Target, ATP synthase F1 complex delta/epsilon subunit N-terminal domain-containing protein (bacterial): MLDIRVLTPERLVFQGKAESVVLPGERGVFEIQPHHKRLLSRLIHGRMIIDGQKFEISRGVVKVGLNEVIVIVEEPG
Binder at the start, a nanobody: QVQLVETGGGLVQPGGSLRLSCTASGFSIITKDMTWYRQAPGKQRELVAVIFSDGAPANYTDSVRGRFTISRDNTKNMVYLQMNSLKPEDTAVYYCNVAGGNSWGQGTQVTVSS

The two are predicted to dock like this:
């Protein structure tokens, strides 16, 4: 399972374990699953999906390493 | 029992088109974000497209943007992938799923070769 933290500069939006994170990357939609290679990517306006739960984001970055996913985002509006 | 059945694959020349279909059973897709993935030989399965349950614009991986279109028919419990301007790099087994889902069908083979 992935260990996931989703943060804004002001708060923790989500923390938990998941089998899948779908993200709106600069190079299109992509998915992170357990054993994913290390990755640092910019995120654009769109929807993040964590095991079926949706989060709207305006922009951000994701860092993936060692089954850990850290997402730093700006929420819309 | 949750089942996903992919159909519509085949052999096509570069520049050709195919339409894939995904029939879901054992659950309703109406509240689900649905996905297409593909897996080329020796590679990890990659996400190709996502269609959201609430009508938001679909998302695509960059390599297929402008060429592939994901759609859904909630009344038939089906998801589609229209693939245009096919390239050899699109050769893969294609699978549909619920976003984040763990139940996989057999997939449908798409082969683009000159």
């Amino acid at each position: 399972m992935l260990d996931i933290r989703v943060l804004t500069p002001e708060r923790l939006v989500f923390q938990g374990k998941a089998e899948s994170v779908v993200l709106p990357g600069e190079r299109g939609v992509f998915e992170i699953q357990p054993h994913h290679k290390r990755l640092l990517s910019r995120l654009i306006h769109g929807r993040m999906i964590i095991d079926g739960q949706k989060f709207e984001i305006s922009r951000g970055v994701v860092k993936v390493g060692l089954n850990e996913v850290i997402v730093i985002v700006e929420e819309p509006g | 029992q949750v089942q996903l059945v992919e159909t519509g694959g085949g052999l096509v020349q570069p520049g050709g088109s195919l339409r894939l279909s995904c029939t879901a059973s054992g659950f309703s897709i109406i509240t689900k974000d649905m996905t297409w993935y593909r897996q080329a030989p020796g590679k990890q399965r990659e996400l190709v497209a996502v269609i959201f349950s609430d009508g938001a614009p679909a998302n695509y991986t960059d390599s297929v943007r402008g060429r592939f279109t994901i759609s859904r028919d909630n009344t038939k419990n089906m998801v589609y992938l229209q693939m245009n301007s096919l390239k050899p790099e699109d050769t893969a087994v294609y699978y549909c799923n619920v976003a984040g889902g763990n139940s996989w069908g057999q997939g449908t083979q798409v082969t683009v070769s000159s």

Residues are counted straight along each chain as shown. Every structure and every binding effect described here is computed; none has been measured.

The site on the target is a greasy strand patch (V22, P24, V29, F30, I49) beside the basic residues R47 and K54, with acidic E31 and E56 nearby. In the starting binder, D33 pairs with the target's K54 and D54 with its R47, while F52 lies against R47. V50 and N59 rest on V29, L47 covers V22, V29, F30 and E31, and A99 meets I49. Y37 hydrogen-bonds to E31. Y60 and D62 make backbone-to-backbone hydrogen bonds with V29 and R27.

## Variant 1: position 56

The binder's A56, in CDR2, only grazes the target's R47. What follows from A to G at position 56?

Prediction: the change is computed to be favorable, and G56 joins the baseline. G56 itself has no steady contact, but its neighbors gain: F52 now packs on the target's K54, D54 pairs with K54 as well as R47, and the backbone of G55 hydrogen-bonds to R47. The smaller residue possibly lets the loop settle closer.

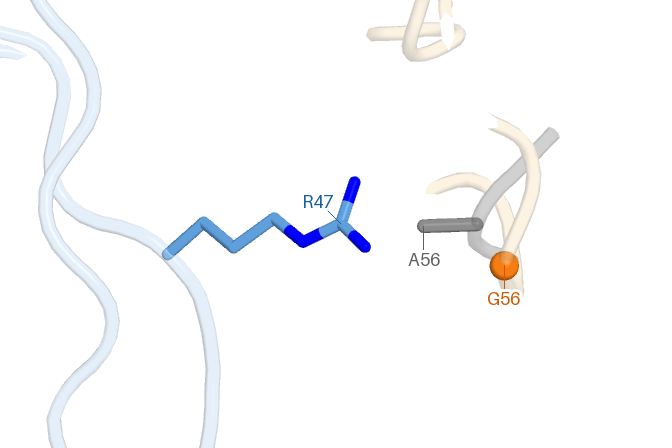
Close-up of A to G at position 56, with the old side chain gray, the new one orange and the target's R47 blue. Throughout, dashed lines are the polar contacts of just the one model drawn; the text counts only contacts that most of the models share.

## Variant 2: positions 52 and 100

F52 packs on the target's R47, I49 and K54; G100, in CDR3, lies lightly against S20, D51 and G52. What do F to W at position 52 and G to N at position 100 do together?

Prediction: this variant is predicted to bind far worse, so the baseline stands. W52 keeps all three of F52's contacts, and N100 gains hydrogen bonds to S20 and the backbone of G52. D33 and A99, however, stop packing on I49. The new contacts don't explain so large a loss, and the pair can't be separated.

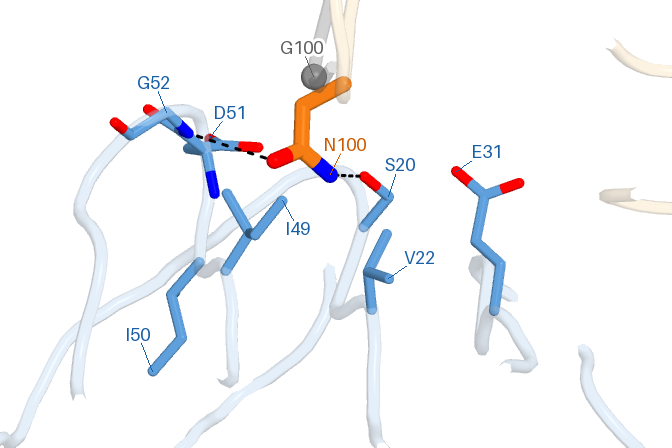
Close-up of G to N at position 100, with the target's S20, V22, E31, I49, I50, D51 and G52.

## Variant 3: positions 55 and 59

G55 offers a backbone hydrogen bond to the target's R47, and N59 packs on V29. Would G to Q at position 55 with N to W at position 59 improve on that?

Prediction: together the changes are expected to hurt badly, and the baseline is kept. The model gives no reliable placement for the variant, so its new contacts can't be read. Both side chains are much larger than those they replace, and one or both may not fit.

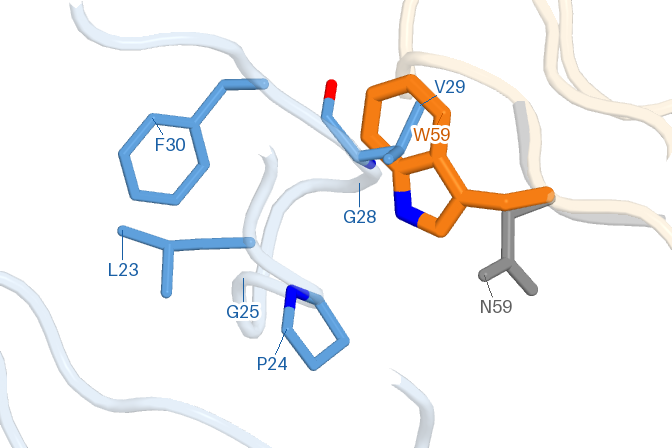
Close-up of N to W at position 59, the variant laid onto the earlier design's pose, with the target's L23, P24, G25, G28, V29 and F30.

## Variant 4: positions 54, 55 and 99

D54 pairs with the target's R47 and K54, G55 reaches R47 through its backbone, and A99 packs on I49. How does the binder fare with D to E at position 54, G to R at position 55 and A to V at position 99?

Prediction: the trio is computed to be strongly unfavorable; the baseline doesn't move. Again no dependable pose emerges. R55 would bring positive charge toward two positively charged target residues, a likely problem, though the three changes are not isolated.

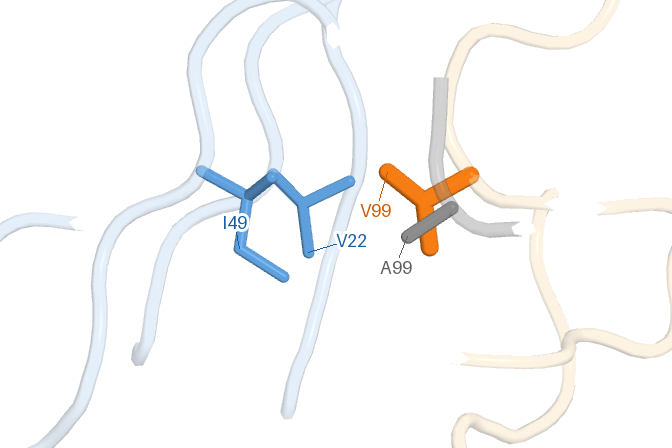
Close-up of A to V at position 99, with the target's V22 and I49.

## Variant 5: position 57

P57 sits in CDR2 without a steady target contact. Does P to A at position 57 matter?

Prediction: yes, the variant is predicted to bind worse, and P57 stays. A57 touches nothing either, but F52 and D54 lose K54, and G55 loses its backbone hydrogen bond to R47. Proline is stiff, so alanine may loosen the loop that holds these neighbors.

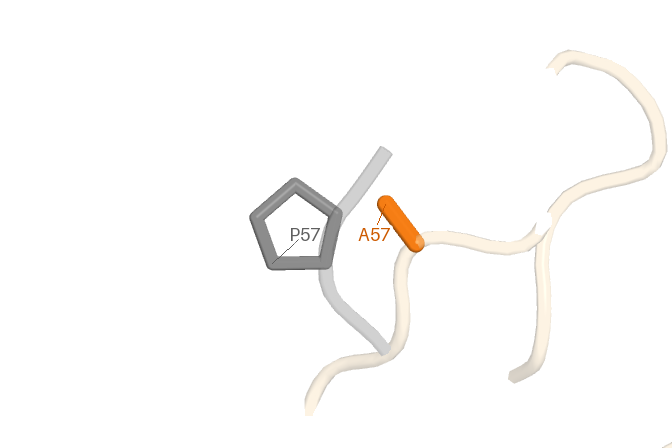
Close-up of P to A at position 57, the old binder laid onto the new pose; no target residue is close enough to be drawn.

## Variant 6: position 50

V50 packs on the target's V29. What does one more carbon do, with V to I at position 50?

Prediction: the change is expected to be neutral, and V50 remains in the baseline. I50 lightly touches V22, V29 and I49, while D33 and A99 no longer pack on I49. Both side chains are greasy and similar in size, which fits a small effect.

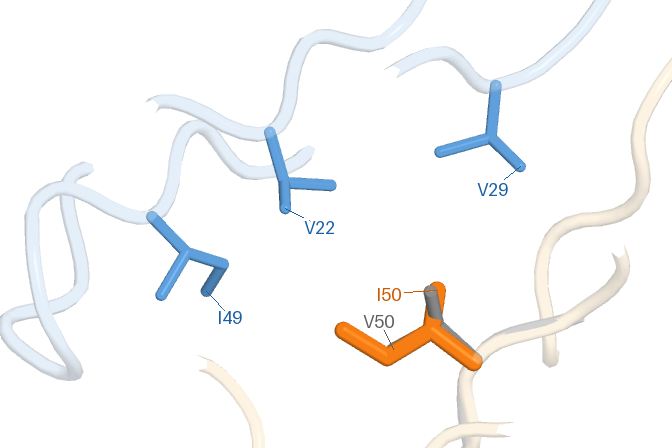
Close-up of V to I at position 50, with the target's V22, V29 and I49.

## Variant 7: position 54

D54 pairs with the target's R47 and K54. Can a longer acid do the same job, with D to E at position 54?

Prediction: the variant is predicted to bind worse, and D54 is retained. E54 keeps both salt bridges and packs on both residues, and D62 even gains a salt bridge with R27. The contacts don't account for the loss; the longer, more flexible side chain may be costlier to hold in place.

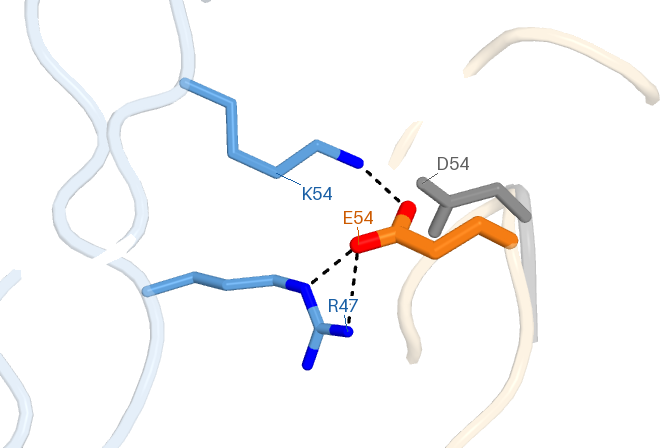
Close-up of D to E at position 54, with the target's R47 and K54.

## Variant 8: position 100

G100 lies lightly against the target's S20, D51 and G52. Is there room for a greasy side chain, with G to V at position 100?

Prediction: the change is computed to be highly unfavorable, so G100 stays. V100 packs on S20, I49 and D51, yet D54 loses K54 and A99 loses I49. A side chain here may crowd the interface and disturb its neighbors.

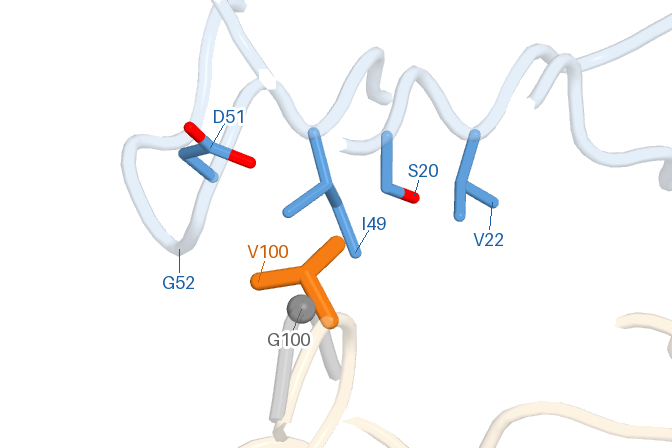
Close-up of G to V at position 100, with the target's S20, V22, I49, D51 and G52.

## Variant 9: positions 52, 54 and 57

F52 packs on the target's R47, I49 and K54, D54 pairs with R47 and K54, and P57 has no steady contact. What comes of F to Y at position 52, D to S at position 54 and P to M at position 57?

Prediction: the combination is expected to hurt severely, leaving the baseline as it was. Y52 packs only on R47, S54 has just a hydrogen bond to R47, and M57 touches nothing steadily. D33 gains a salt bridge with R47, while G55 loses its backbone bond there. Giving up the negative charge at position 54 is a likely contributor, though not an isolated one.

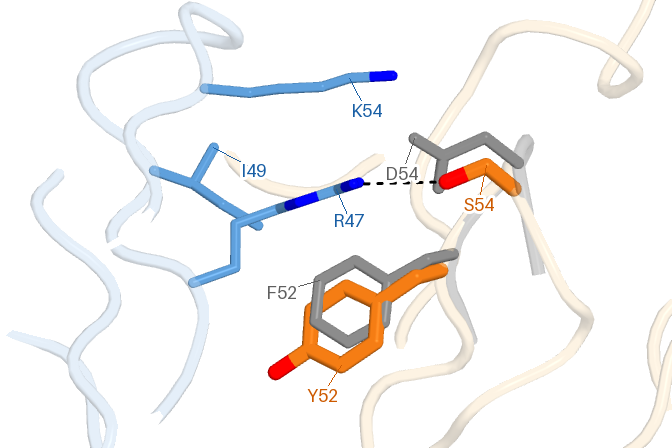
Close-up of F to Y at position 52 and D to S at position 54, with the target's R47, I49 and K54.

## Variant 10: positions 50, 53 and 100

V50 packs on the target's V29, S53 brushes K54, and G100 lies near S20, D51 and G52. What happens with V to L at position 50, S to A at position 53 and G to N at position 100?

Prediction: this variant is predicted to bind worse, and none of its changes is carried forward. L50 shifts to I49, A53 has no steady contact, and N100 hydrogen-bonds to S20 and to the backbones of D51 and G52. D33 and A99 lose I49, and G55 loses R47. N100's added bonds evidently don't compensate, but the blame can't be divided.

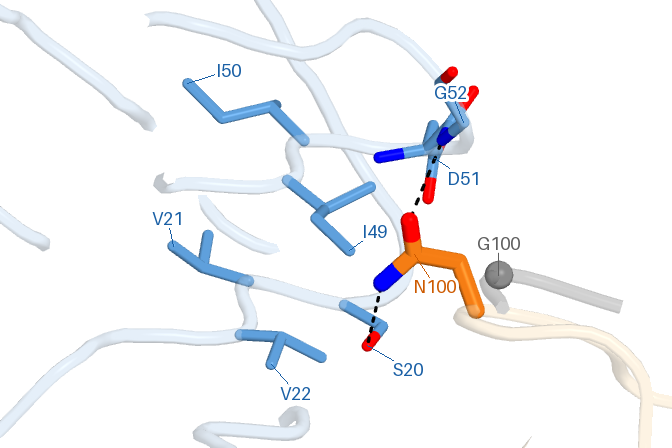
Close-up of G to N at position 100, with the target's S20, V21, V22, I49, I50, D51 and G52.

## Variant 11: positions 52 and 53

F52 packs on the target's R47, I49 and K54; S53 only brushes K54. How do F to Y at position 52 and S to D at position 53 perform as a pair?

Prediction: the pair is computed to be favorable, and Y52 and D53 enter the baseline. Y52 packs on R47 alone, but D53 forms salt bridges with R47 and K54. D33 moves from K54 to R47, D54 keeps only R47, and the backbone of T31 hydrogen-bonds to K54. Extra negative charge facing two basic residues probably helps, though the two changes arrive together.

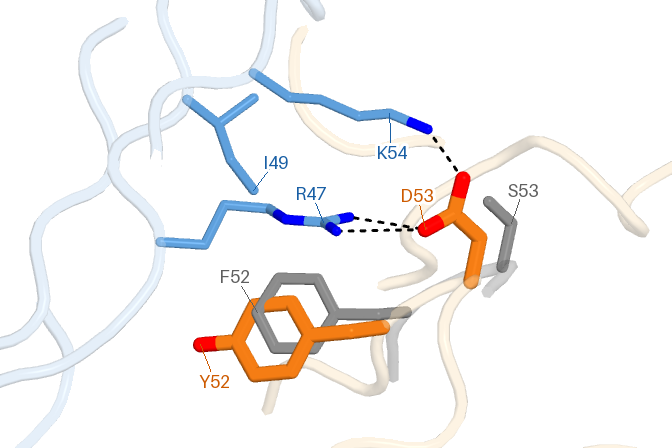
Close-up of F to Y at position 52 and S to D at position 53, with the target's R47, I49 and K54.

## Variant 12: positions 30, 50 and 52

I30 has no steady contact, V50 packs on the target's V29, and Y52 packs on R47. Does the binder notice I to R at position 30, V to I at position 50 and Y to F at position 52?

Prediction: hardly; the variant is expected to bind about equally well, and the baseline is unchanged. R30 touches nothing steadily, I50 packs on I49, and F52 regains R47, I49 and K54. D33 returns from R47 to K54, and T31 loses its backbone bond. Gains and losses may simply offset.

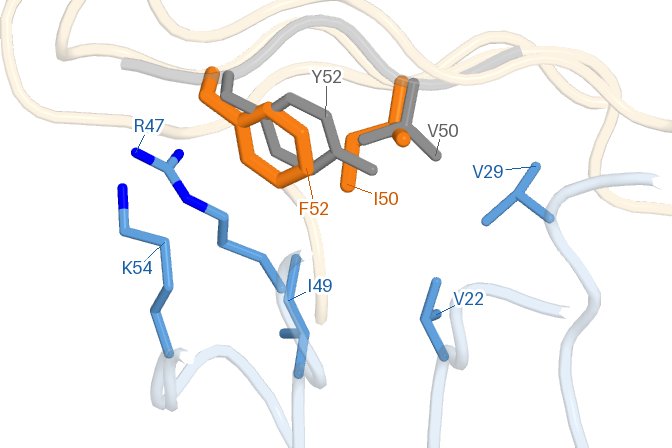
Close-up of Y to F at position 52 and V to I at position 50, with the target's V22, V29, R47, I49 and K54.

## Variant 13: positions 52 and 57

Y52 packs on the target's R47, and P57 has no steady contact. What is the joint effect of Y to F at position 52 and P to A at position 57?

Prediction: the two changes are computed to be unfavorable, so Y52 and P57 stay. F52 still packs on R47 and A57 touches nothing. D33 adds K54, and R65 hydrogen-bonds to the backbone of R27, but V50 loses V29. That lost greasy contact may contribute.

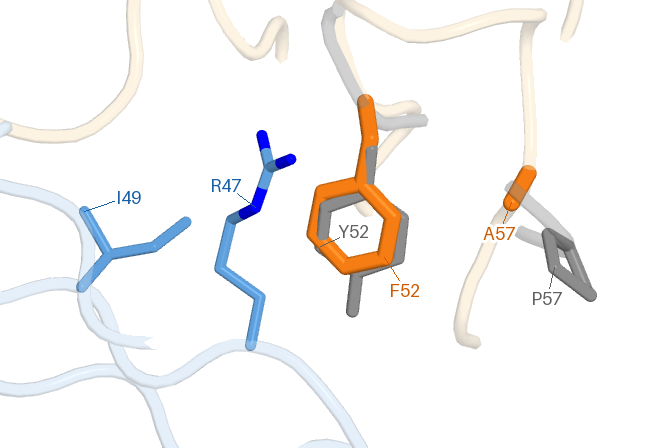
Close-up of Y to F at position 52 and P to A at position 57, with the target's R47 and I49.

## Variant 14: positions 50, 57 and 59

V50 and N59 both pack on the target's V29; P57 has no steady contact. What do V to I at position 50, P to A at position 57 and N to L at position 59 achieve together?

Prediction: the variant is predicted to bind better, and I50, A57 and L59 become part of the baseline. I50 stays on V29, A57 remains without contact, and L59 packs on both P24 and V29. D33 now pairs with K54 as well as R47, and Y52 also packs on G46. Greasy leucine plausibly suits P24 and V29 better than polar asparagine, though the trio is not separated.

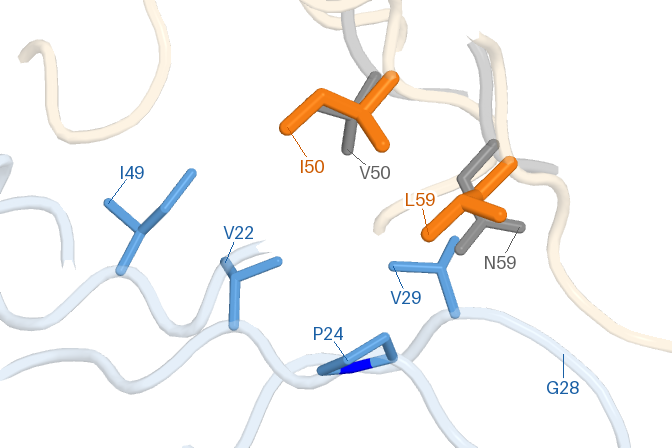
Close-up of N to L at position 59 and V to I at position 50, with the target's V22, P24, G28, V29 and I49.

## Variant 15: positions 33, 52 and 54

D33 pairs with the target's R47 and K54. Y52 packs on G46 and R47 and hydrogen-bonds to the backbone of R47. D54 pairs with R47 but sits near the like-charged E56. What results from D to L at position 33, Y to D at position 52 and D to L at position 54?

Prediction: the trio is expected to hurt greatly, and the baseline holds. No trustworthy pose is available to show new contacts. Removing two acids that face R47 and K54 is a likely cause, with D52 perhaps a poor substitute.

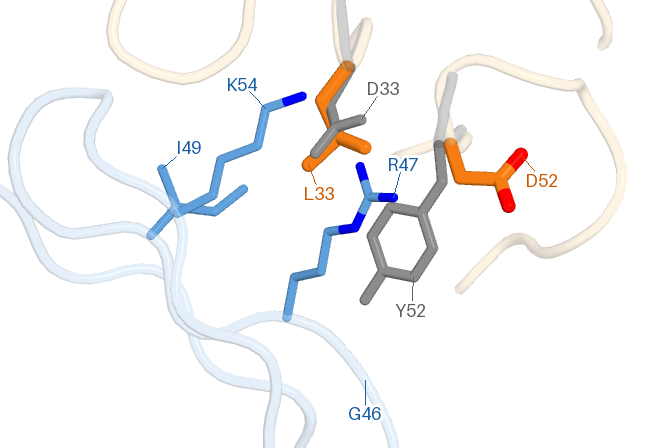
Close-up of D to L at position 33 and Y to D at position 52, the variant laid onto the earlier design's pose, with the target's G46, R47, I49 and K54.

## Variant 16: positions 31, 52 and 100

T31 brushes the target's K54, Y52 packs on G46 and R47 and bonds to R47's backbone, and G100 lies near D51 and G52. Do T to Q at position 31, Y to E at position 52 and G to K at position 100 add anything?

Prediction: the variant is computed to be far less favorable, and the baseline is kept. E52 pairs with R47 and K54, K100 packs on D51 and G52, and Q31 has no steady contact. T61 gains V29 and R65 gains R27, but D33 loses R47 and L47 loses V29. E52 may compete with D33 for R47; the individual effects remain unknown.

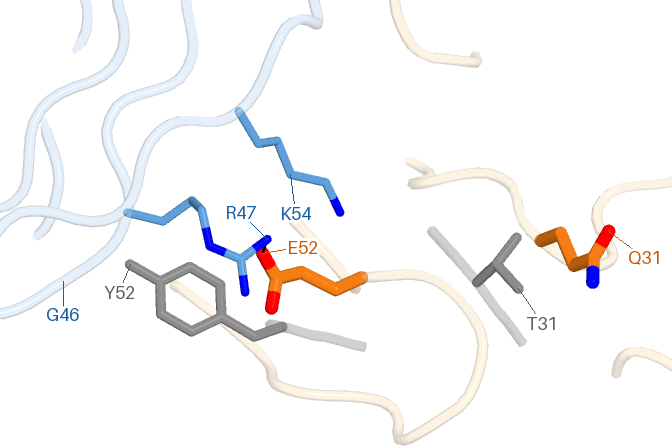
Close-up of Y to E at position 52 and T to Q at position 31, with the target's G46, R47 and K54.

## Variant 17: positions 28 and 30

S28 and I30, in CDR1, have no steady target contact. What is the effect of S to T at position 28 and I to R at position 30?

Prediction: essentially none; binding is expected to stay level, and the baseline keeps S28 and I30. T28 and R30 make no steady contact either, which fits the flat result.

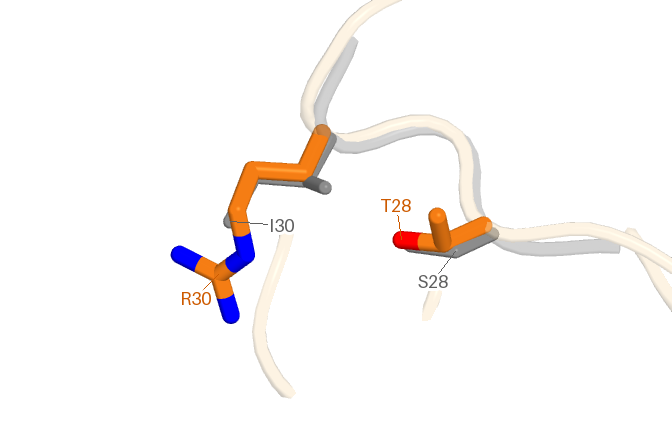
Close-up of S to T at position 28 and I to R at position 30; no target residue is close enough to be drawn.

## Variant 18: position 52

Y52 packs on the target's G46 and R47 and hydrogen-bonds to the backbone of R47. How much rests on its hydroxyl, with Y to F at position 52?

Prediction: the variant is predicted to bind far worse, so Y52 stays. No reliable pose shows what F52 touches. Phenylalanine keeps the ring but can't make the hydroxyl's hydrogen bond, a likely part of the loss.

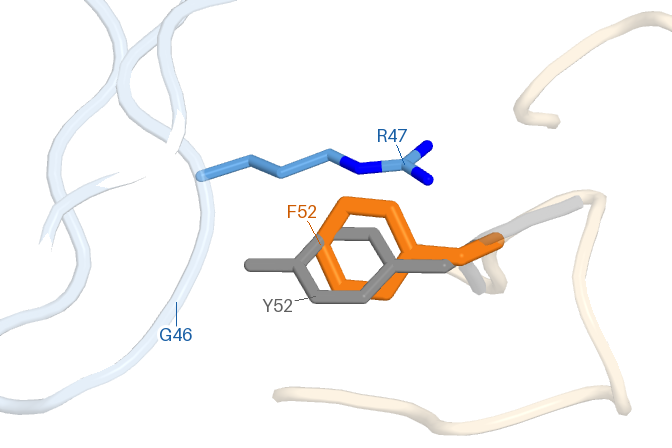
Close-up of Y to F at position 52, with the target's G46 and R47.

## The best design

The best design is the baseline set by variant 14. It differs from the start by I50, Y52, D53, G56, A57 and L59, and is predicted to bind far better.

Final binder: QVQLVETGGGLVQPGGSLRLSCTASGFSIITKDMTWYRQAPGKQRELVAIIYDDGGAALYTDSVRGRFTISRDNTKNMVYLQMNSLKPEDTAVYYCNVAGGNSWGQGTQVTVSS

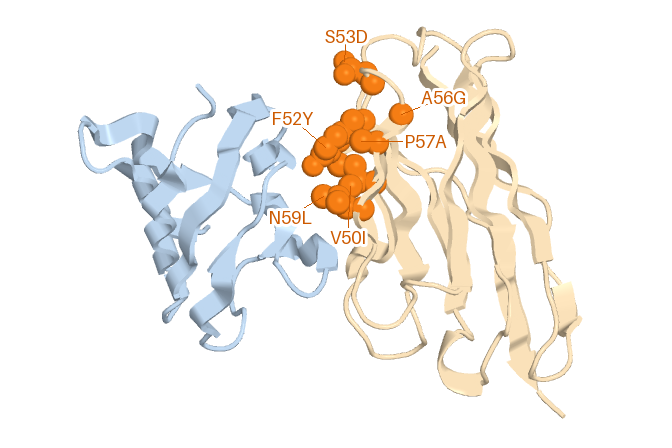
The whole final complex, target pale blue and binder pale orange, with the side chains that differ from the start as orange spheres.

## What this target wants from a binder

The predictions favor negative charge facing the target's R47 and K54, supplied by D33, D53 and D54. At position 54, aspartate is preferred to glutamate; losing its charge accompanies large losses, though only in combinations. D53 arrives with Y52, so its own share is unproven.

Position 52 favors tyrosine in the final setting, where it packs on G46 and R47 and bonds to R47's backbone. Phenylalanine costs much less in earlier settings, so this preference depends on the surrounding loop.

Against V29 and its neighbors, greasy side chains suit best: L47, valine or isoleucine at position 50, and probably leucine at position 59. Tryptophan at 59 appears only in a failed pair. A99 adds a small contact with I49, and Y37, Y60, D62 and R65 frame the edge through E31, V29 and R27.

Position 100 is best left as glycine: valine alone is strongly unfavorable, and asparagine and lysine appear only in losing combinations. Glycine at 56 is favored, and replacing G55 looks risky. Alanine at 57 hurts alone but is accepted alongside I50 and L59, so loop changes deserve testing in context. Positions 28 and 30 offer little to gain.